The starting design is a 116-residue nanobody modelled against a carbohydrate-binding module family 13 protein from Hydnum rufescens UP504. It sits across several target strands and two loops, with CDR1 and CDR2 making the contacts. The structures and binding outcomes described here all come from computation, not measurement.

Target sequence: MAPTSVFKNLQSQTVADLDTVSKKFVNGYPLSGHPNQQWILEHDHDDYYFIKNAGFGEYLSIEGDLNKPHDGTRVIGSAQKQSWKVTTDSSPTHRRIFYRNTQFVVDLDRGLAAPGTPIQLWTSGGTPNQAWIFESASI

Starting nanobody: EVQLVESGGGLVQAGGSLGLSCSASGLRIYRYLMGWYRQAPGKQREFVARIAILGDTKYADTVKGRFTISRDNAKNTVYLQMNSLKPEDTAVYYCSSTRGEGERYWGQGTLVTVSS

Folding the sequences together gives this model.
């Protein structure tokens, strides 16, 4: 069975959530236990993965031109998969998730804990709102 | 100073098994893609196996099903279990660590000789 994880933000302690209303945007949200907050890592090569949402079966991707990411590009669920590079910080449990081989990481906007806080690409700055802990899904 | 030190090489008969170890110092392997390469006399160095930070593995077709790479992050050590050895597996085996585009380290190598 492929492992299923929640991605908990180091700063906010909320998790990456594929929004059930829009069925498109990925936001920070309190842990609910529902499959739209659960992610499956499908190995591509080396430390690169396709990241599949267990609830919708869609893949972590970005809004707009796939070749022109920028600070503030929204992270979305899409039928089209993208390869994400997973790295580890000084702490062995803190992960950063880079878009392809770029310097843009999955970023919780300002690290806010408010439900619905945007998750976006941002230039990697080594900050806690860009660090994620992968925790096994309970059920 | 980064050091990768391979051990466990030696002479083994065809069909036998051998376990290699690579102990790292000066870096923490949990941050690195770790791998094994080999070089037979007169040949270019070739890929054998690699293991990702999250544990996913890849093998050269010539060793798939016979060799197993693993890592122990707590012991800062990478392993290569080699089963069903053939004379064509004779080579110097090198441990490697890779992070990003330009950060790569090599060990000094350990000789494996498989006699028929």
């Amino acid at each position: 069975m492929a492992p299923t994880s929640v991605f908990k933000n180091l700063q906010s302690q909320t998790v990456a959530d594929l929004d059930t209303v829009s069925k498109k945007f990925v936001n920070g949200y309190p842990l609910s236990g529902h499959p739209n907050q659960q992610w499956i890592l499908e190995h591509d090569h080396d430390d690169y993965y396709f990241i599949k949402n267990a609830g919708f079966g869609e893949y972590l991707s970005i809004e707009g031109d796939l070749n022109k990411p920028h600070d503030g590009t929204r992270v979305i669920g899409s039928a089209q998969k993208q390869s994400w590079k997973v790295t580890t910080d000084s702490s062995p449990t803190h992960r950063r998730i880079f878009y392809r081989n770029t310097q843009f990481v999955v970023d919780l906007d300002r690290g806010l804990a408010a439900p619905g806080t945007p998750i976006q690409l941002w230039t990697s700055g080594g900050t806690p709102n860009q660090a994620w802990i992968f925790e096994s899904a309970s059920i | 100073e980064v050091q990768l030190v391979e051990s466990g090489g030696g002479l083994v008969q065809a069909g036998g098994s051998l376990g290699l170890s690579c102990s790292a110092s000066g870096l923490r392997i949990y941050r690195y893609l770790m791998g094994w390469y080999r070089q037979a006399p007169g040949k270019q160095r070739e890929f054998v196996a690699r293991i990702a930070i999250l544990g996913d593995t890849k093998y050269a077709d010539t060793v798939k099903g016979r060799f197993t790479i693993s890592r122990d992050n707590a012991k800062n050590t990478v392993y290569l279990q080699m089963n069903s050895l053939k004379p064509e597996d004779t080579a110097v085996y090198y441990c490697s660590s890779t992070r990003g585009e330009g950060e790569r380290y090599w060990g000094q190598g350990t000789l494996v000789t498989v006699s028929s």

Numbering runs sequentially along each chain, without an antibody scheme. In CDR1, Y30 and R31 meet the target's T88 to P92 stretch. L33, along with R50, A52 and I53 of CDR2, faces an acidic target loop carrying D46 and D47, while the binder's L54 and D56 lie against the strands around target Y49. Each mutant is made from, and compared with, the best design so far, called the baseline.

## Mutant 1: L33R and D56I

The binder's L33 rests against target D46, and its D56 lies against target H43 and Y49, hydrogen-bonding to the tyrosine. Replacing both is predicted to be strongly deleterious, and the mutant has no reliable docked position. Isoleucine cannot make that side-chain hydrogen bond, and arginine may be too long for position 33, but either could be responsible.

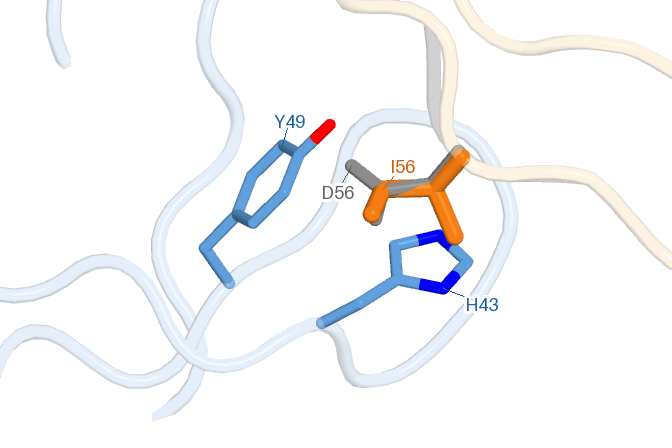
D56I overlaid on the earlier pose near target H43 and Y49, with the old side chain gray, the new one orange and target residues blue. Throughout, dashed lines are the polar contacts of just the one model drawn; the text follows the consensus of the predictions, so the two can differ.

## Mutant 2: R31H

In CDR1, R31 hydrogen-bonds to the backbone of target D89 and leans on S90. With histidine here, predicted binding is sharply reduced. The model cannot place the nanobody with confidence, perhaps because a short, rigid ring cannot follow the loop as a flexible chain does.

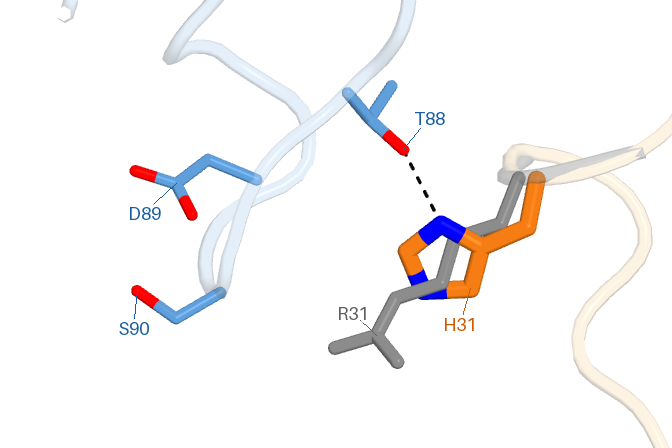
R31H beside target T88, D89 and S90.

## Mutant 3: D56N

This substitution turns the CDR2 aspartate that meets target H43 and Y49 into its amide. The modelled interface improves, and the mutant becomes the baseline. N56 keeps the same contacts, including the hydrogen bond, while the binder's R31 now also lies against D89. Shedding a negative charge near an acidic loop may help, though the contacts at position 56 show no difference.

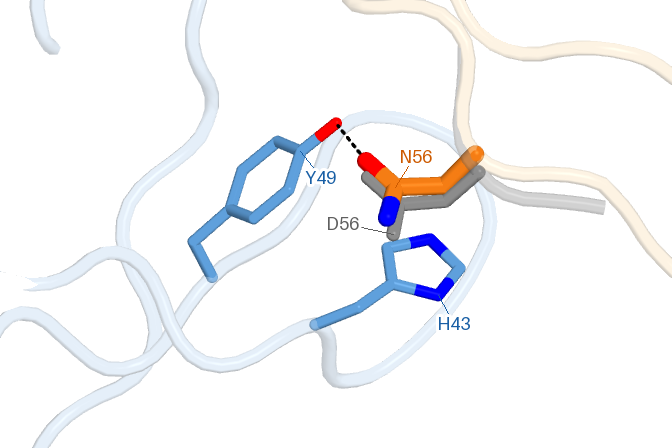
D56N with target H43 and Y49.

## Mutant 4: L54D

L54 of CDR2 nestles among target Y49, V86 and R95. Aspartate in its place is predicted to be highly deleterious, leaving no dependable model of the complex. Although R95 offers a positive charge, this site probably needs nonpolar bulk, and burying a carboxylate there would be costly.

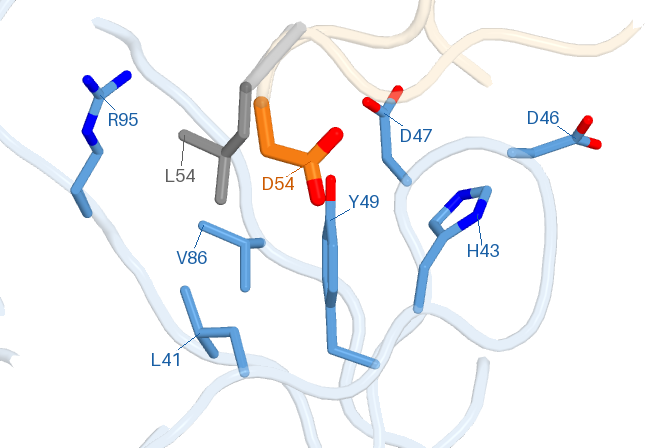
L54D overlaid on the earlier pose, among target L41, H43, D46, D47, Y49, V86 and R95.

## Mutant 5: R31G

Glycine removes the binder side chain that lies along target D89, where R31 hydrogen-bonds to the backbone. The modelled interaction gets weaker. G31 only grazes T88, and the hydrogen bond is gone, which suggests that this position needs some reach to engage the loop.

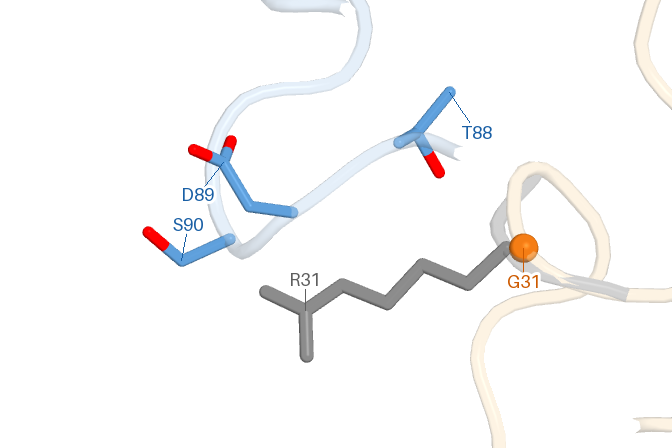
R31G next to target T88, D89 and S90.

## Mutant 6: L33F and L54V

Two binder leucines change: L33, which touches target D46, and L54, which touches Y49, V86 and R95. The modelled interface deteriorates badly, and no convincing binding mode emerges. Phenylalanine may crowd the acidic loop, or valine may underfill its site; the pair does not separate these possibilities.

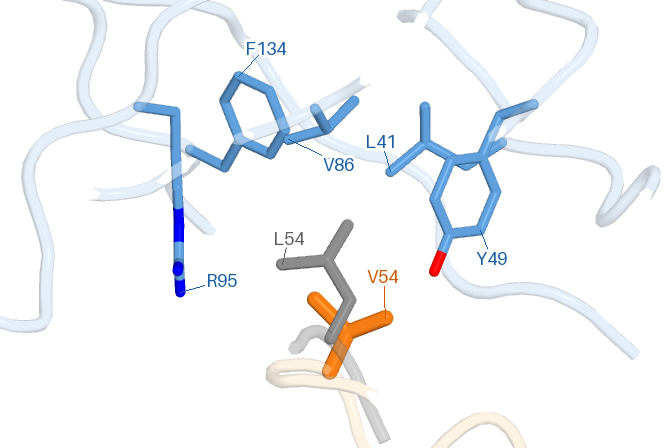
L54V overlaid on the earlier pose, with target L41, Y49, V86, R95 and F134.

## Mutant 7: Y30R

In this baseline, Y30 of CDR1 lies against target T88, S91 and P92. Predicted binding is greatly reduced with arginine, and the nanobody's placement becomes uncertain. Aromatic rings sit well against proline, and a flexible, charged chain is probably a poor replacement for that flat face.

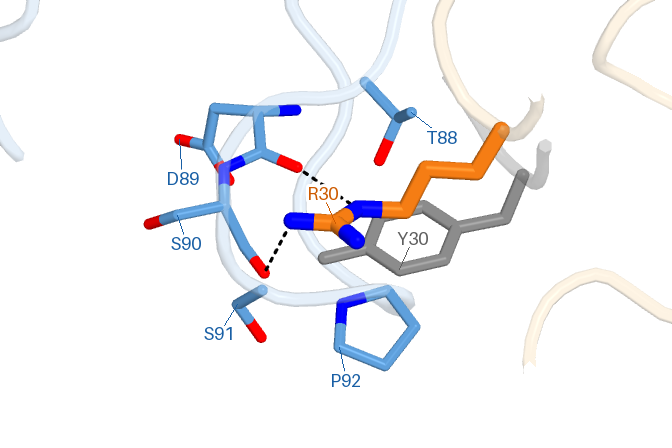
Y30R along target T88, D89, S90, S91 and P92.

## Mutant 8: R50N

The binder's R50 forms a salt bridge with target D46. Exchanging it for asparagine is predicted to be beneficial, and the substitution is carried forward. N50 hydrogen-bonds to D46 instead. Elsewhere, the binder's L54 reaches target F134, and its K58 meets H43 and hydrogen-bonds to the D44 backbone, while R31 no longer lies against D89. The shorter side chain may let CDR2 settle closer, outweighing the lost charge pair.

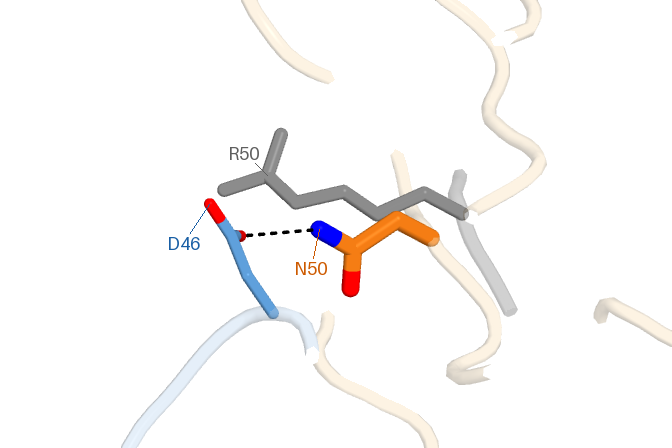
R50N facing target D46.

## Mutant 9: R31M and G100E

Here the binder's R31 hydrogen-bonds to the target D89 backbone and touches S90, while G100 in CDR3 just brushes K85. With both substitutions, the modelled interaction gets stronger, giving a new baseline. M31 lies along D89 and S90 without the hydrogen bond, and E100 has no consistent partner. Its neighbour R99, however, gains a hydrogen bond from its own backbone to target K85 and another to the backbone of T88. Methionine plausibly preserves the reach of arginine and glutamate may reshape CDR3, but neither can be credited alone.

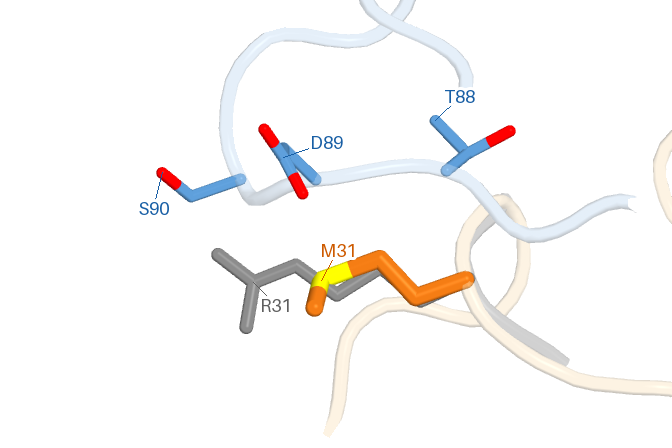
R31M with target T88, D89 and S90.

## Mutant 10: Y30I and I53G

The binder's Y30 now covers target T88, S90 and P92 and hydrogen-bonds to the S90 backbone; I53 rests on D47 and bonds to it through its own backbone. Changing both is predicted to be severely deleterious. I30 keeps T88 and P92 but loses S90, and G53 leaves D47 for a faint contact with T88. The binder's R28 picks up S90 and its K58 forms a salt bridge with D46, while R99 loses its bond to T88. The nanobody seems to shift, with the new contacts failing to compensate.

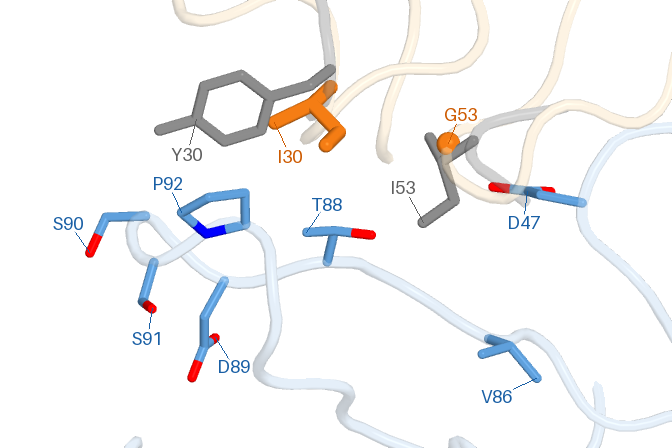
Y30I and I53G with target D47, V86, T88, D89, S90, S91 and P92.

## Mutant 11: Y30T

This time Y30, with its hold on target T88, S90 and P92, changes alone. Predicted binding is reduced. T30 makes only glancing contact with T88 and P92, and although the binder's M31 now reaches T88, R99 loses its hydrogen bond there. Threonine keeps a hydroxyl but is probably too short to span the loop.

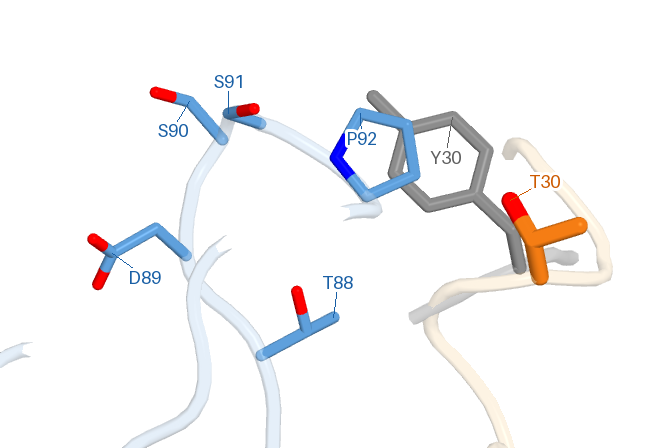
Y30T beside target T88, D89, S90, S91 and P92.

## Mutant 12: L54P

Proline replaces the CDR2 leucine seated against target Y49, V86 and R95. The modelled interface deteriorates drastically, with no trustworthy arrangement of the two proteins. Proline lacks the reach of leucine and constrains the backbone, so it may both vacate the site and distort CDR2.

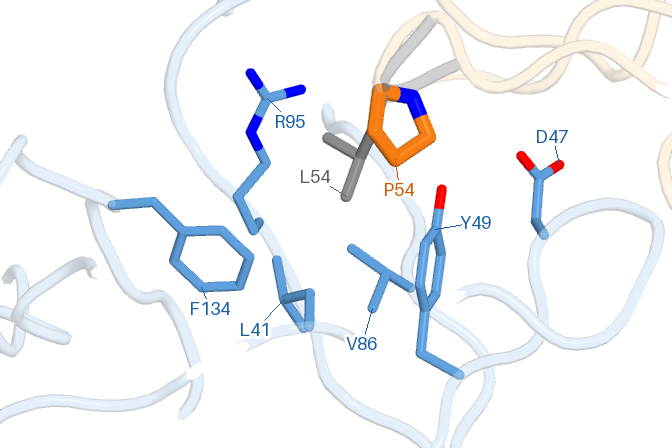
L54P overlaid on the earlier pose, near target L41, D47, Y49, V86, R95 and F134.

## Mutant 13: N56V and R99S

The binder's N56 touches target H43 and hydrogen-bonds to Y49, and its R99 hydrogen-bonds to K85 and the T88 backbone. The modelled interaction gets much weaker, and the docking is unreliable. Valine has no polar group for Y49 and serine is probably too short to reach T88, so either loss could matter.

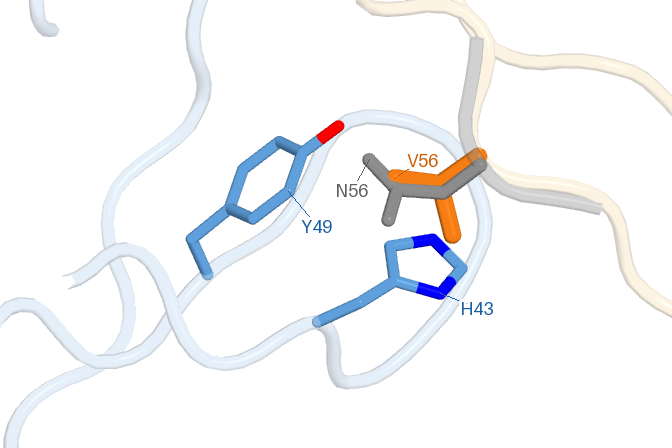
N56V overlaid on the earlier pose, with target H43 and Y49.

## Mutant 14: L33V

This substitution shortens the CDR1 leucine that rests against target D46. It is predicted to be deleterious, even though V33 touches both D46 and D47. The contacts do not explain the result, although the smaller, beta-branched side chain may fit less snugly.

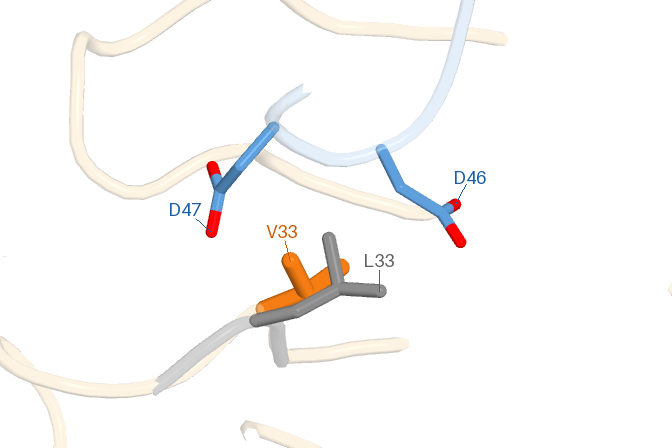
L33V next to target D46 and D47.

## Mutant 15: T57S

T57 of CDR2 makes only marginal contact with target H43. With serine, predicted binding is essentially unchanged, and the baseline stays. S57 has no persistent target contact, as one might expect at the edge of the site. The binder's M31 loses S90 and R99 its bond to T88, at no evident cost.

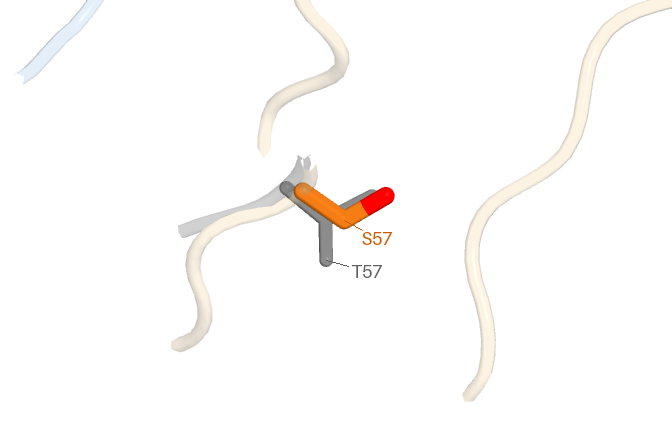
T57S, with no target residue close enough to be drawn.

## Mutant 16: N56D

Aspartate returns to binder position 56, where asparagine touches target H43 and hydrogen-bonds to Y49. The reversal is predicted to be neutral, and N56 is retained. D56 makes the same contacts. The earlier advantage of asparagine may therefore depend on the surrounding residues, which have since changed; what both side chains share is a compact shape and the bond to Y49.

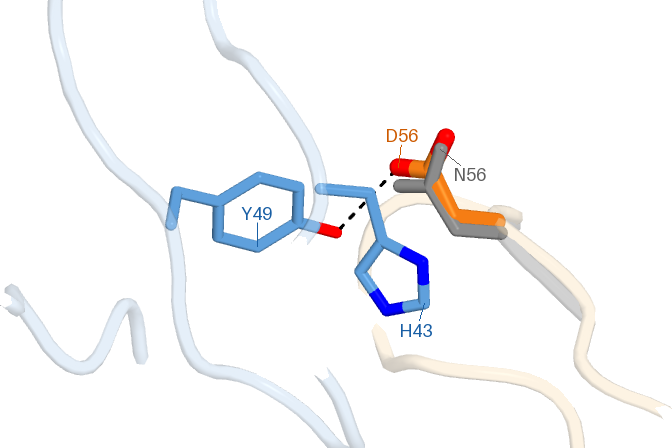
N56D with target H43 and Y49.

## Mutant 17: L54V and K58H

In CDR2, L54 sits against target Y49, V86 and R95, while K58 only skims H45. Predicted binding is heavily reduced, and the model settles on no credible complex. Valine is the likelier cause, since every mutant lacking L54 fares very poorly, but it is never tested alone.

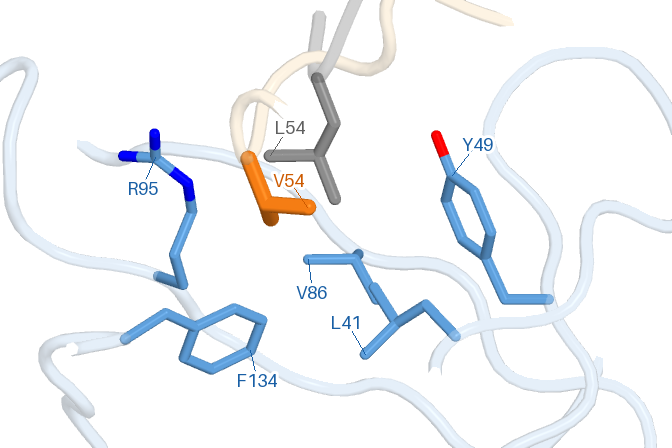
L54V among target L41, Y49, V86, R95 and F134.

## The final design

The best design overall is mutant 9, which carries R31M, R50N, D56N and G100E. Its predicted binding is greatly improved over the start, and its interface is modelled with confidence.

Final nanobody: EVQLVESGGGLVQAGGSLGLSCSASGLRIYMYLMGWYRQAPGKQREFVANIAILGNTKYADTVKGRFTISRDNAKNTVYLQMNSLKPEDTAVYYCSSTREEGERYWGQGTLVTVSS

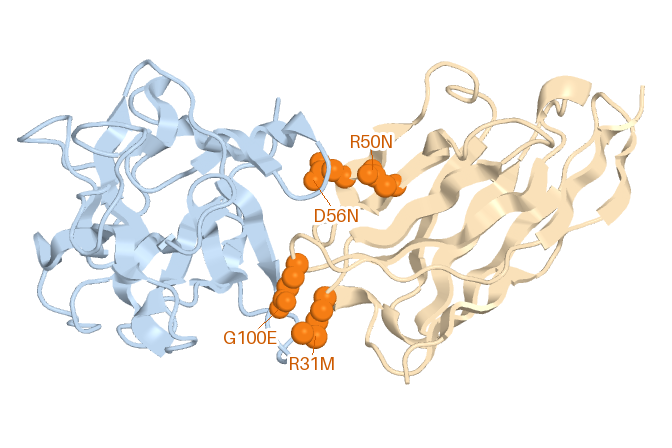
The whole final complex, with the target pale blue, the binder pale orange and side chains that differ from the start as orange spheres.

On the target's strands, the predictions favor leucine at binder position 54, against Y49, V86 and R95, and a compact hydrogen-bonding residue at 56, asparagine or aspartate, for Y49. Aspartate and proline at 54 are best avoided. Valine at 54 and aliphatic residues at 56 are suspect, though seen only in double mutants.

At the acidic loop, the predictions prefer asparagine to arginine at position 50, and leucine to valine at 33, with A52 and I53 retained against target D47. Opposite charge is not automatically the best partner for D46.

Along target T88 to P92, they favor tyrosine at position 30 over arginine or threonine, and a long, flexible side chain at 31, methionine or arginine, over glycine or histidine. The binder's R99 adds hydrogen bonds to target K85 and T88 in the design carrying both M31 and E100, while peripheral position 57 accepts threonine or serine.